Scientist: The target is the POTRA domain of cell division protein FtsQ from Bartonella bacilliformis.

Its sequence is: FLVTHVDMSGNKRMMEQDILKVLGLDEYPSMISFDIDKARFILEQQPWVRLADVQKIYPDRLRISLVER

The starting minibinder is: SRELQLMLQMFLQEGESELLKAGKKLGLSKKESMKFVKKFKKNARKAVKKQRPKTIQPLFEIIINQYNILLKKMKKYARKKANQ

Folding the sequences together gives this model.
């Protein structure tokens, strides 16, 4: 099962495509092995991100919620 | 249920494939990686039997958790070998 759908919320300043690229989601990673803890850490290192949450939704979906600065 | 058992089988097969890929990237032989794969499958089946998930999403979450546990152990093993 590959990540083929990404639901984003809370991204007002950050472009969706930039988020996908930063997390490598444009490479369609595995739903099993995609590291959501690492993804959250990477997002929270961005200057404009205060908090990030990443969830895996069976079979092929990630839900990303951001709180921007 | 039969649907959940079929899905368990599919998740275990995909988890095995992903652990073998990770092991290869870490420089482990297939034989070394298979030690972690066997533990992953065993622990995942035990966790499913104990938790008795009723739907596919909680079953999927059990498999992901067990995959990540075994991946961490595999990475630790690979680091120890690299430091010898």
């Amino acid at each position: 099962f590959l990540v083929t759908h990404v639901d984003m919320s809370g991204n007002k300043r950050m472009m969706e495509q930039d988020i996908l690229k930063v997390l490598g989601l444009d490479e369609y990673p595995s739903m099993i092995s995609f590291d959501i803890d690492k993804a959250r850490f990477i997002l929270e290192q961005q200057p404009w991100v205060r908090l990030a949450d990443v969830q895996k939704i069976y079979p092929d979906r990630l839900r990303i919620s951001l709180v921007e600065r | 249920s039969r649907e959940l058992q079929l899905m368990l089988q599919m998740f275990l097969q995909e988890g095995e494939s992903e652990l073998l890929k990770a092991g290869k990237k870490l420089g482990l032989s297939k034989k070394e990686s298979m030690k972690f794969v066997k533990k992953f499958k065993k622990n995942a089946r035990k966790a499913v039997k104990k938790q008795r998930p009723k739907t596919i999403q909680p079953l999927f979450e059990i498999i992901i958790n067990q995959y990540n546990i075994l991946l961490k152990k595999m990475k630790k093993y690979a680091r120890k070998k690299a430091n010898q």

Colleague: All structures and binding outcomes here are computed estimates, untested by experiment.

Scientist: What does binder Glu14 to Val, in helix 1, do?

Colleague: Predicted binding is far weaker. Glu14 hydrogen-bonds to target Ser30 and the Phe1 backbone, and rests against Phe1 and Ile32. Valine's side chain cannot make those bonds, which may explain why no reliable complex emerges.

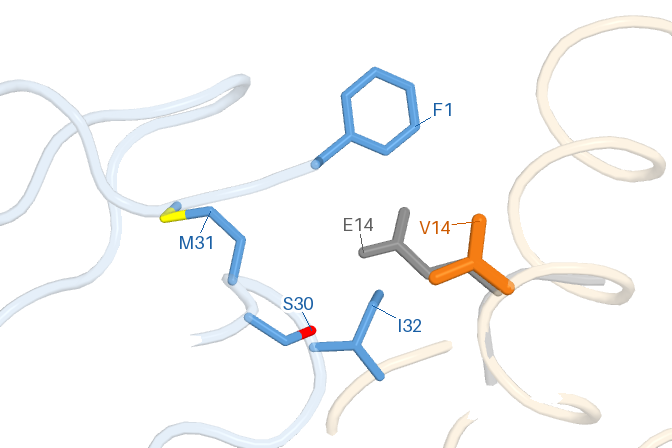
Glu14 to Val, with the old side chain gray, the new orange, and target Phe1, Ser30, Met31 and Ile32 blue. Dashes in these pictures mark polar contacts in a single prediction; the description keeps to bonds found in a majority of the models.

Scientist: And Gln51 to Asn in helix 2, with Phe60 to Leu and Ile64 to Asn in helix 3?

Colleague: This is a better predicted binder and becomes the baseline. Ile64 simply leans on target Lys56, whereas Asn64 hydrogen-bonds to Lys56, Tyr58 and the Ile32 backbone. Position 60 keeps target Tyr58 but trades Met31 and Ile32 for Pro59, while position 51 makes no lasting contact. Elsewhere, binder Glu14 gains a bond to the target's Met31 backbone, and binder Met7 and Ile56 lose Tyr58. The added hydrogen bonds plausibly help, but no edit is isolated.

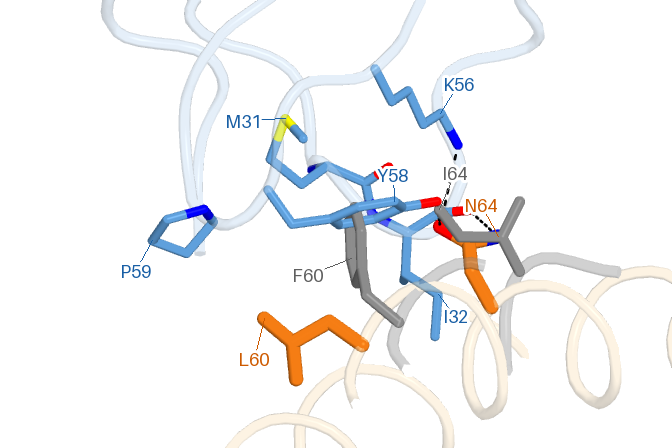
Ile64 to Asn and Phe60 to Leu, beside target Ile32, Lys56, Tyr58 and Pro59.

Scientist: What about Glu14 to Tyr?

Colleague: It is far less likely to bind, by the model, and has no dependable placement. Tyrosine can hydrogen-bond, but its bulky ring probably cannot reproduce the carboxylate's fit against the target backbone.

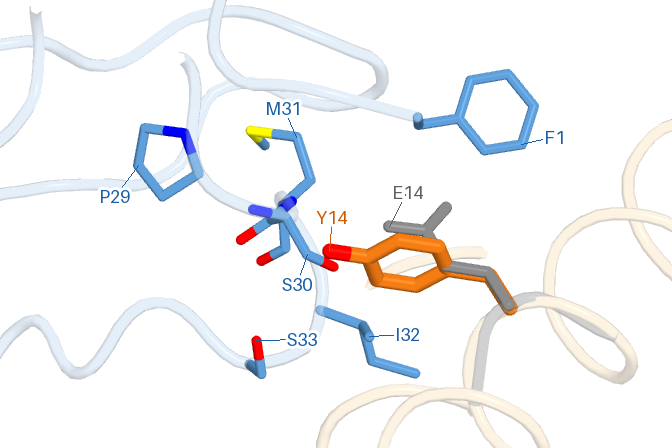
Glu14 to Tyr, overlaid on the earlier pose near target Phe1, Ser30 and Met31.

Scientist: Leu60 to Met with Asn64 to Thr?

Colleague: Predicted binding is about the same, so the baseline stays. Met60 adds target Phe1 to its contacts. Thr64 keeps the hydrogen bond to target Tyr58 but loses those to Lys56 and the Ile32 backbone. A gain and a loss may cancel.

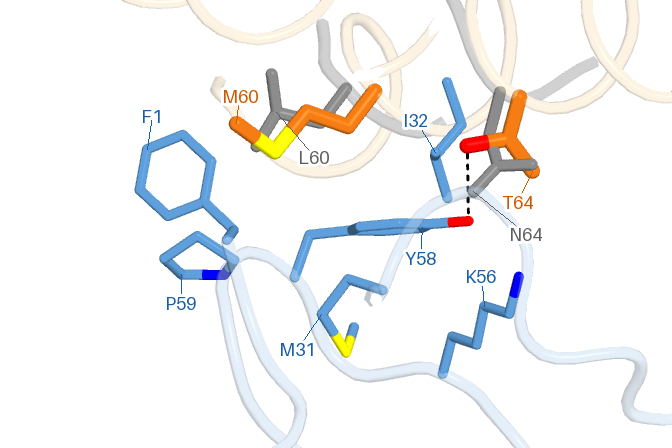
Asn64 to Thr and Leu60 to Met, beside target Phe1, Ile32, Lys56 and Tyr58.

Scientist: Leu60 to Ile and Asn68 to Thr, both in helix 3?

Colleague: That gives a much poorer predicted binder, with no settled arrangement. Leu60 sits against target Tyr58 and Pro59, while binder Asn68 only grazes Ile32. Isoleucine branches nearer the backbone and may fit badly, though either edit could be responsible.

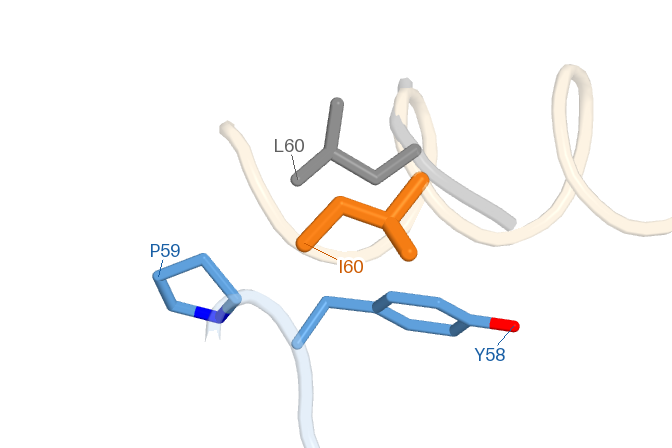
Leu60 to Ile, overlaid on the earlier pose near target Tyr58 and Pro59.

Scientist: How do Met10 to Ile and Glu14 to Leu fare in helix 1?

Colleague: Predicted binding is much weaker, and the model cannot place the binder reliably. Both original residues touch target Phe1. Leucine, like valine, removes Glu14's hydrogen-bonding group, a likely cause, though Ile10 may contribute.

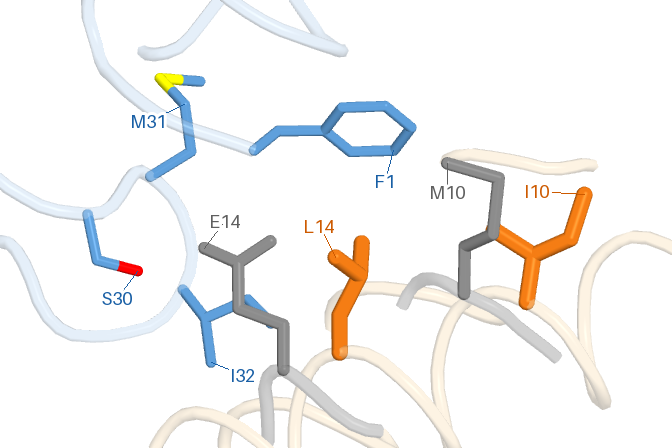
Glu14 to Leu and Met10 to Ile, beside target Phe1, Ser30 and Met31.

Scientist: Phe11 to Trp in helix 1, with Tyr67 to Ala in helix 3?

Colleague: By the model, binding is far less likely. Binder Phe11 nestles among target Phe1, Ile32 and Tyr58, and binder Tyr67 covers Ile32 and Ser33. The new contacts are uncertain, but tryptophan may crowd one patch while alanine uncovers the other.

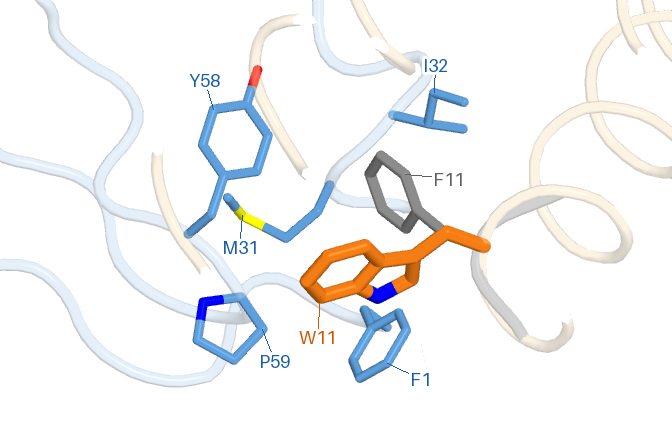
Phe11 to Trp, overlaid on the earlier pose near target Phe1, Ile32 and Tyr58.

Scientist: What of the step combining Met10 to Tyr, Glu18 to Thr and Gln57 to Trp?

Colleague: It yields a far poorer predicted binder, without a trustworthy complex. In the baseline, Met10 touches target Phe1, Glu18 hydrogen-bonds to target Ser33, and Gln57 to the target's Tyr58 backbone. Threonine may fall short, and the large rings may not fit; their effects cannot be separated.

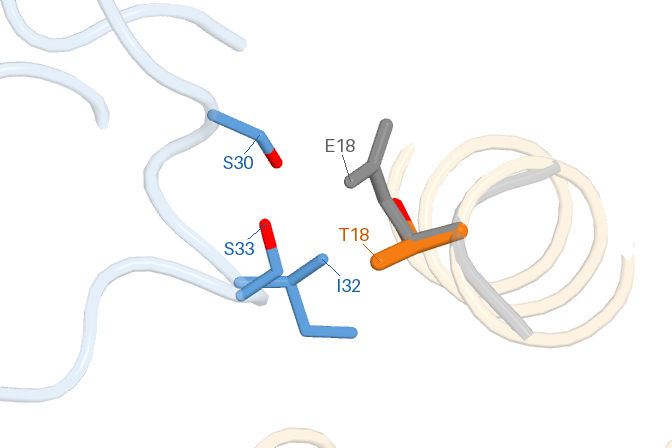
Glu18 to Thr, overlaid on the earlier pose near target Ser30, Ile32 and Ser33.

Scientist: Phe11 to Ile with Glu14 to Lys?

Colleague: Predicted binding is far weaker, with no clear docking. Isoleucine removes the ring lying against target Phe1 and Tyr58. Lysine reverses the charge and cannot accept hydrogen bonds as glutamate does. Either could undo the fit.

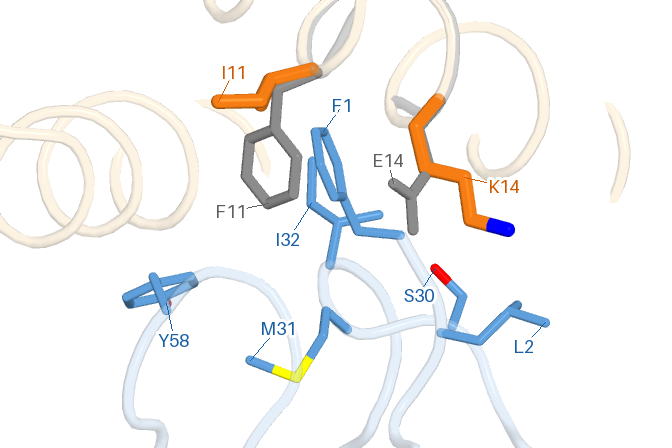
Glu14 to Lys and Phe11 to Ile, overlaid on the earlier pose near target Phe1, Ser30 and Tyr58.

Scientist: Phe11 to Leu, Phe40 to Ser and Glu61 to Leu, one in each helix?

Colleague: This design is much less likely to bind, by the model, and its placement is unresolved. Binder Phe40 only brushes target Ile32, and binder Glu61 lies against target Tyr58. Losing Phe11's ring may loosen the interface, while a small polar serine could weaken the binder's own packing.

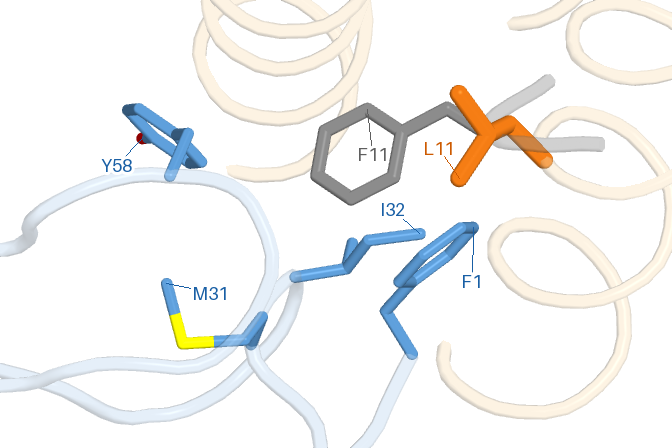
Phe11 to Leu, beside target Phe1, Ile32 and Tyr58.

Scientist: Glu14 to Leu alongside Gly15 to Trp?

Colleague: The pair makes a far poorer predicted binder, with no convincing complex. Glu14's hydrogen-bonding group is again missing. Binder Gly15 just skims target Ile32, so there may also be little room for tryptophan.

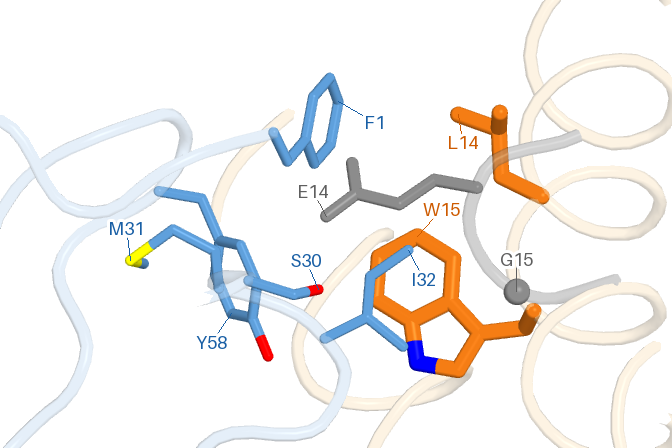
Glu14 to Leu and Gly15 to Trp, beside target Phe1, Ser30 and Ile32.

Scientist: Glu18 to Ser with Leu60 to Asn?

Colleague: Predicted binding weakens sharply, leaving the new contacts unknown. Serine may be too short to reach target Ser33, and asparagine puts a polar amide where leucine meets the rings of target Tyr58 and Pro59.

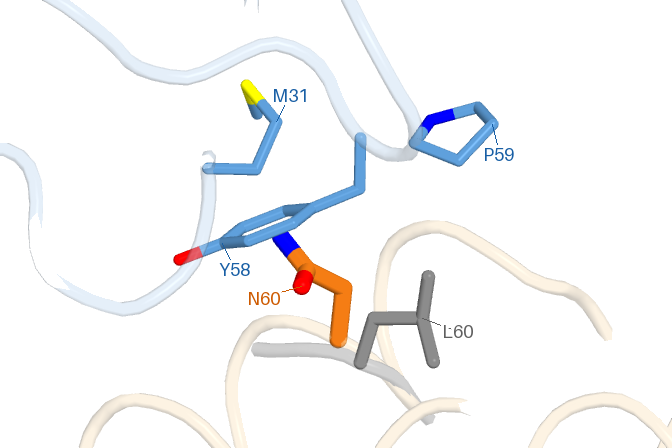
Leu60 to Asn, overlaid on the earlier pose near target Tyr58 and Pro59.

Scientist: Gln9 to Glu in helix 1, with Phe36 to Tyr in helix 2?

Colleague: The model finds this more likely to bind, and both edits join the baseline. Neither position touches the target consistently, before or after, so the contacts do not explain the gain.

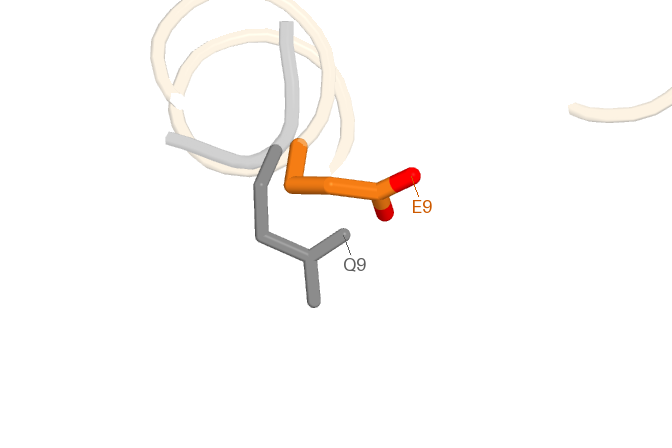
Gln9 to Glu, with no target residue close enough to be drawn.

Scientist: Phe11 to Tyr, Glu14 to Asp and Leu60 to Lys?

Colleague: Predicted binding is far weaker, and no reliable arrangement appears. Aspartate keeps the charge but may not reach the target backbone. Tyrosine adds a hydroxyl, and lysine a charge, to largely nonpolar contacts around target Tyr58. Any of these could matter.

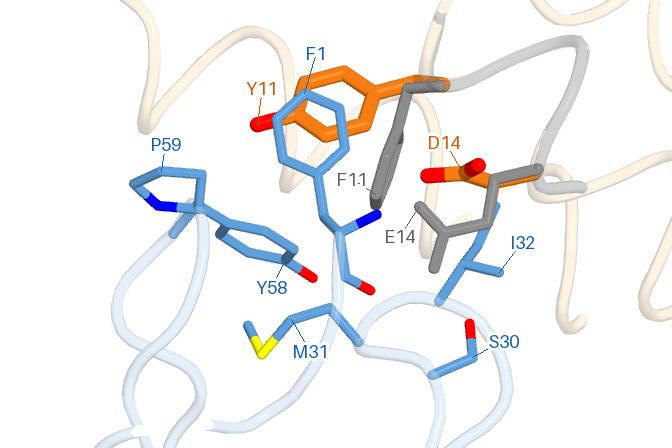
Glu14 to Asp and Phe11 to Tyr, overlaid on the earlier pose near target Phe1, Ser30 and Tyr58.

Scientist: And Leu60 to Met alone?

Colleague: Predicted binding is stronger, making this the baseline. Methionine keeps target Tyr58 and Pro59 and also reaches Phe1, so its longer, flexible chain probably fills this hydrophobic patch better. Binder Met7 gains target Pro59, and Glu14 adds a bond to the target's Ile32 backbone. This suggests Thr64 offsets Met60 in the earlier step, although the baselines differ.

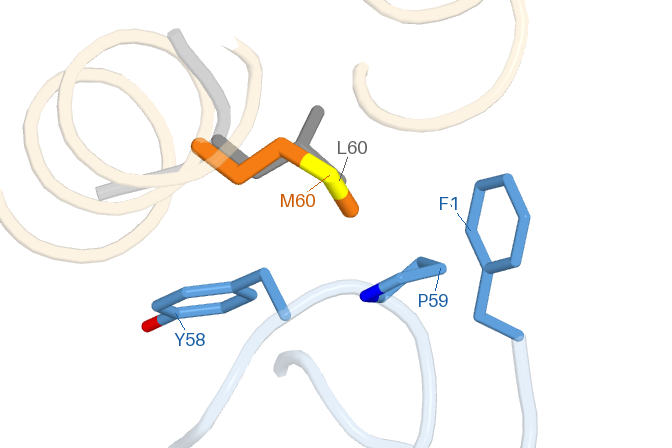
Leu60 to Met, beside target Phe1, Tyr58 and Pro59.

Scientist: Phe11 to Val with Glu18 to Gln?

Colleague: That is a much poorer predicted binder. Val11 keeps target Phe1 and Ile32 but misses Tyr58. Gln18 still bonds to target Ser33 but loses Ile32. Binder Met7 and Met10 also come away from target Phe1, suggesting that helix 1 sits less snugly.

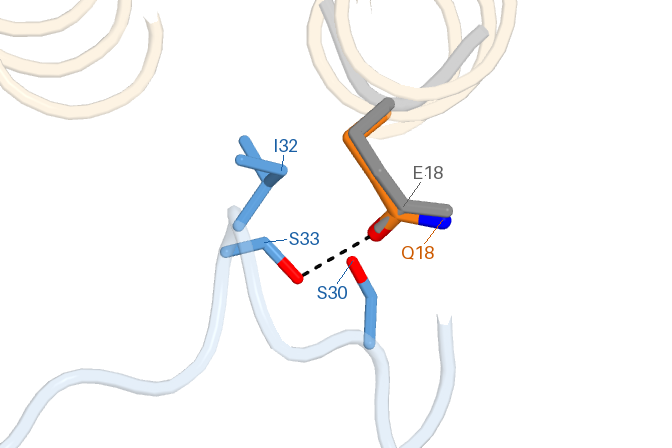
Glu18 to Gln, beside target Ser30, Ile32 and Ser33.

Scientist: Met10 to Ser with Asn64 to Asp?

Colleague: Binding becomes far less likely, by the model. Ser10 hardly reaches target Phe1. Asp64 forms a salt bridge with target Lys56 and still bonds to Tyr58, but binder positions 64 and 14 both lose their bonds to the target's Ile32 backbone. Aspartate lacks asparagine's donor group, and the charge pair apparently cannot repay the combined losses.

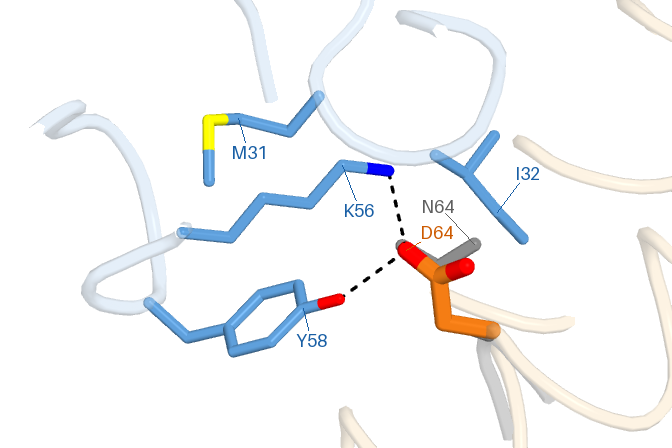
Asn64 to Asp, beside target Ile32, Lys56 and Tyr58.

Scientist: What does Tyr67 to Asn do?

Colleague: Predicted binding is much weaker, with no dependable placement. Tyrosine's ring lies across target Ile32 and Ser33, and a small amide probably cannot replace that surface.

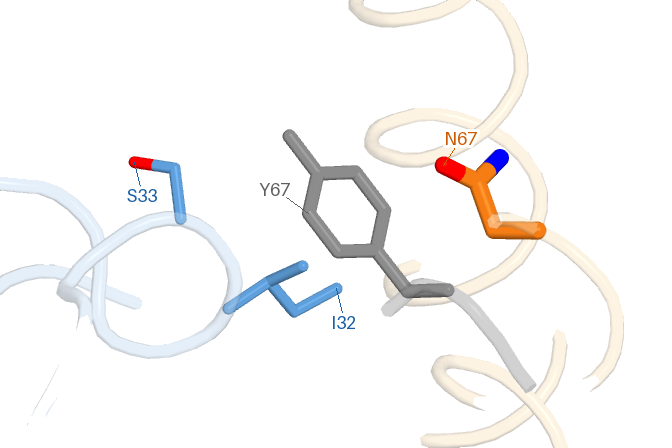
Tyr67 to Asn, beside target Ile32 and Ser33.

Scientist: Which design comes out best overall?

Colleague: The one carrying Gln9 to Glu, Phe36 to Tyr, Gln51 to Asn, Phe60 to Met and Ile64 to Asn, a far better predicted binder than the start.

Its sequence is: SRELQLMLEMFLQEGESELLKAGKKLGLSKKESMKYVKKFKKNARKAVKKNRPKTIQPLMEIINNQYNILLKKMKKYARKKANQ

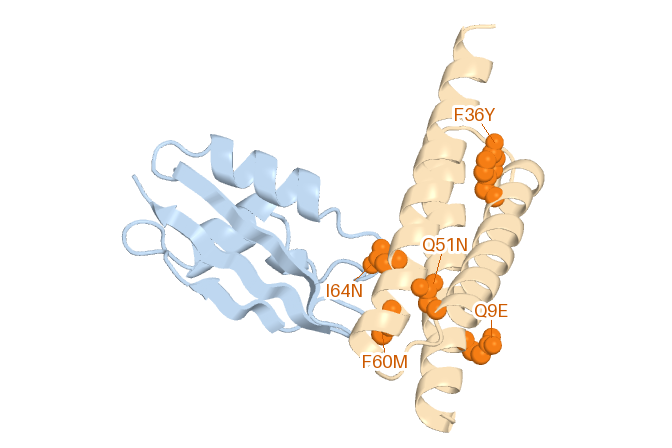
The final complex, with the target pale blue, the binder pale orange and side chains differing from the start as orange spheres.

Scientist: So what does this target want from a binder?

Colleague: The predictions favor hydrophobic cover for target Phe1, Ile32, Tyr58 and Pro59, together with hydrogen bonds to its loops. On the binder, the cover comes from phenylalanine at 11, tyrosine at 67 and flexible methionine at 60, supported by Met7 and Met10. The bonds come from glutamate at 14 and asparagine at 64, both reaching the target backbone, supported by Glu18 and Gln57.

Single edits argue against valine or tyrosine at 14 and against a small side chain at 67. Less directly, combined edits argue against replacing Phe11, shortening positions 10, 14 or 18, putting a polar group at 60, or trading Asn64's backbone bond for a salt bridge.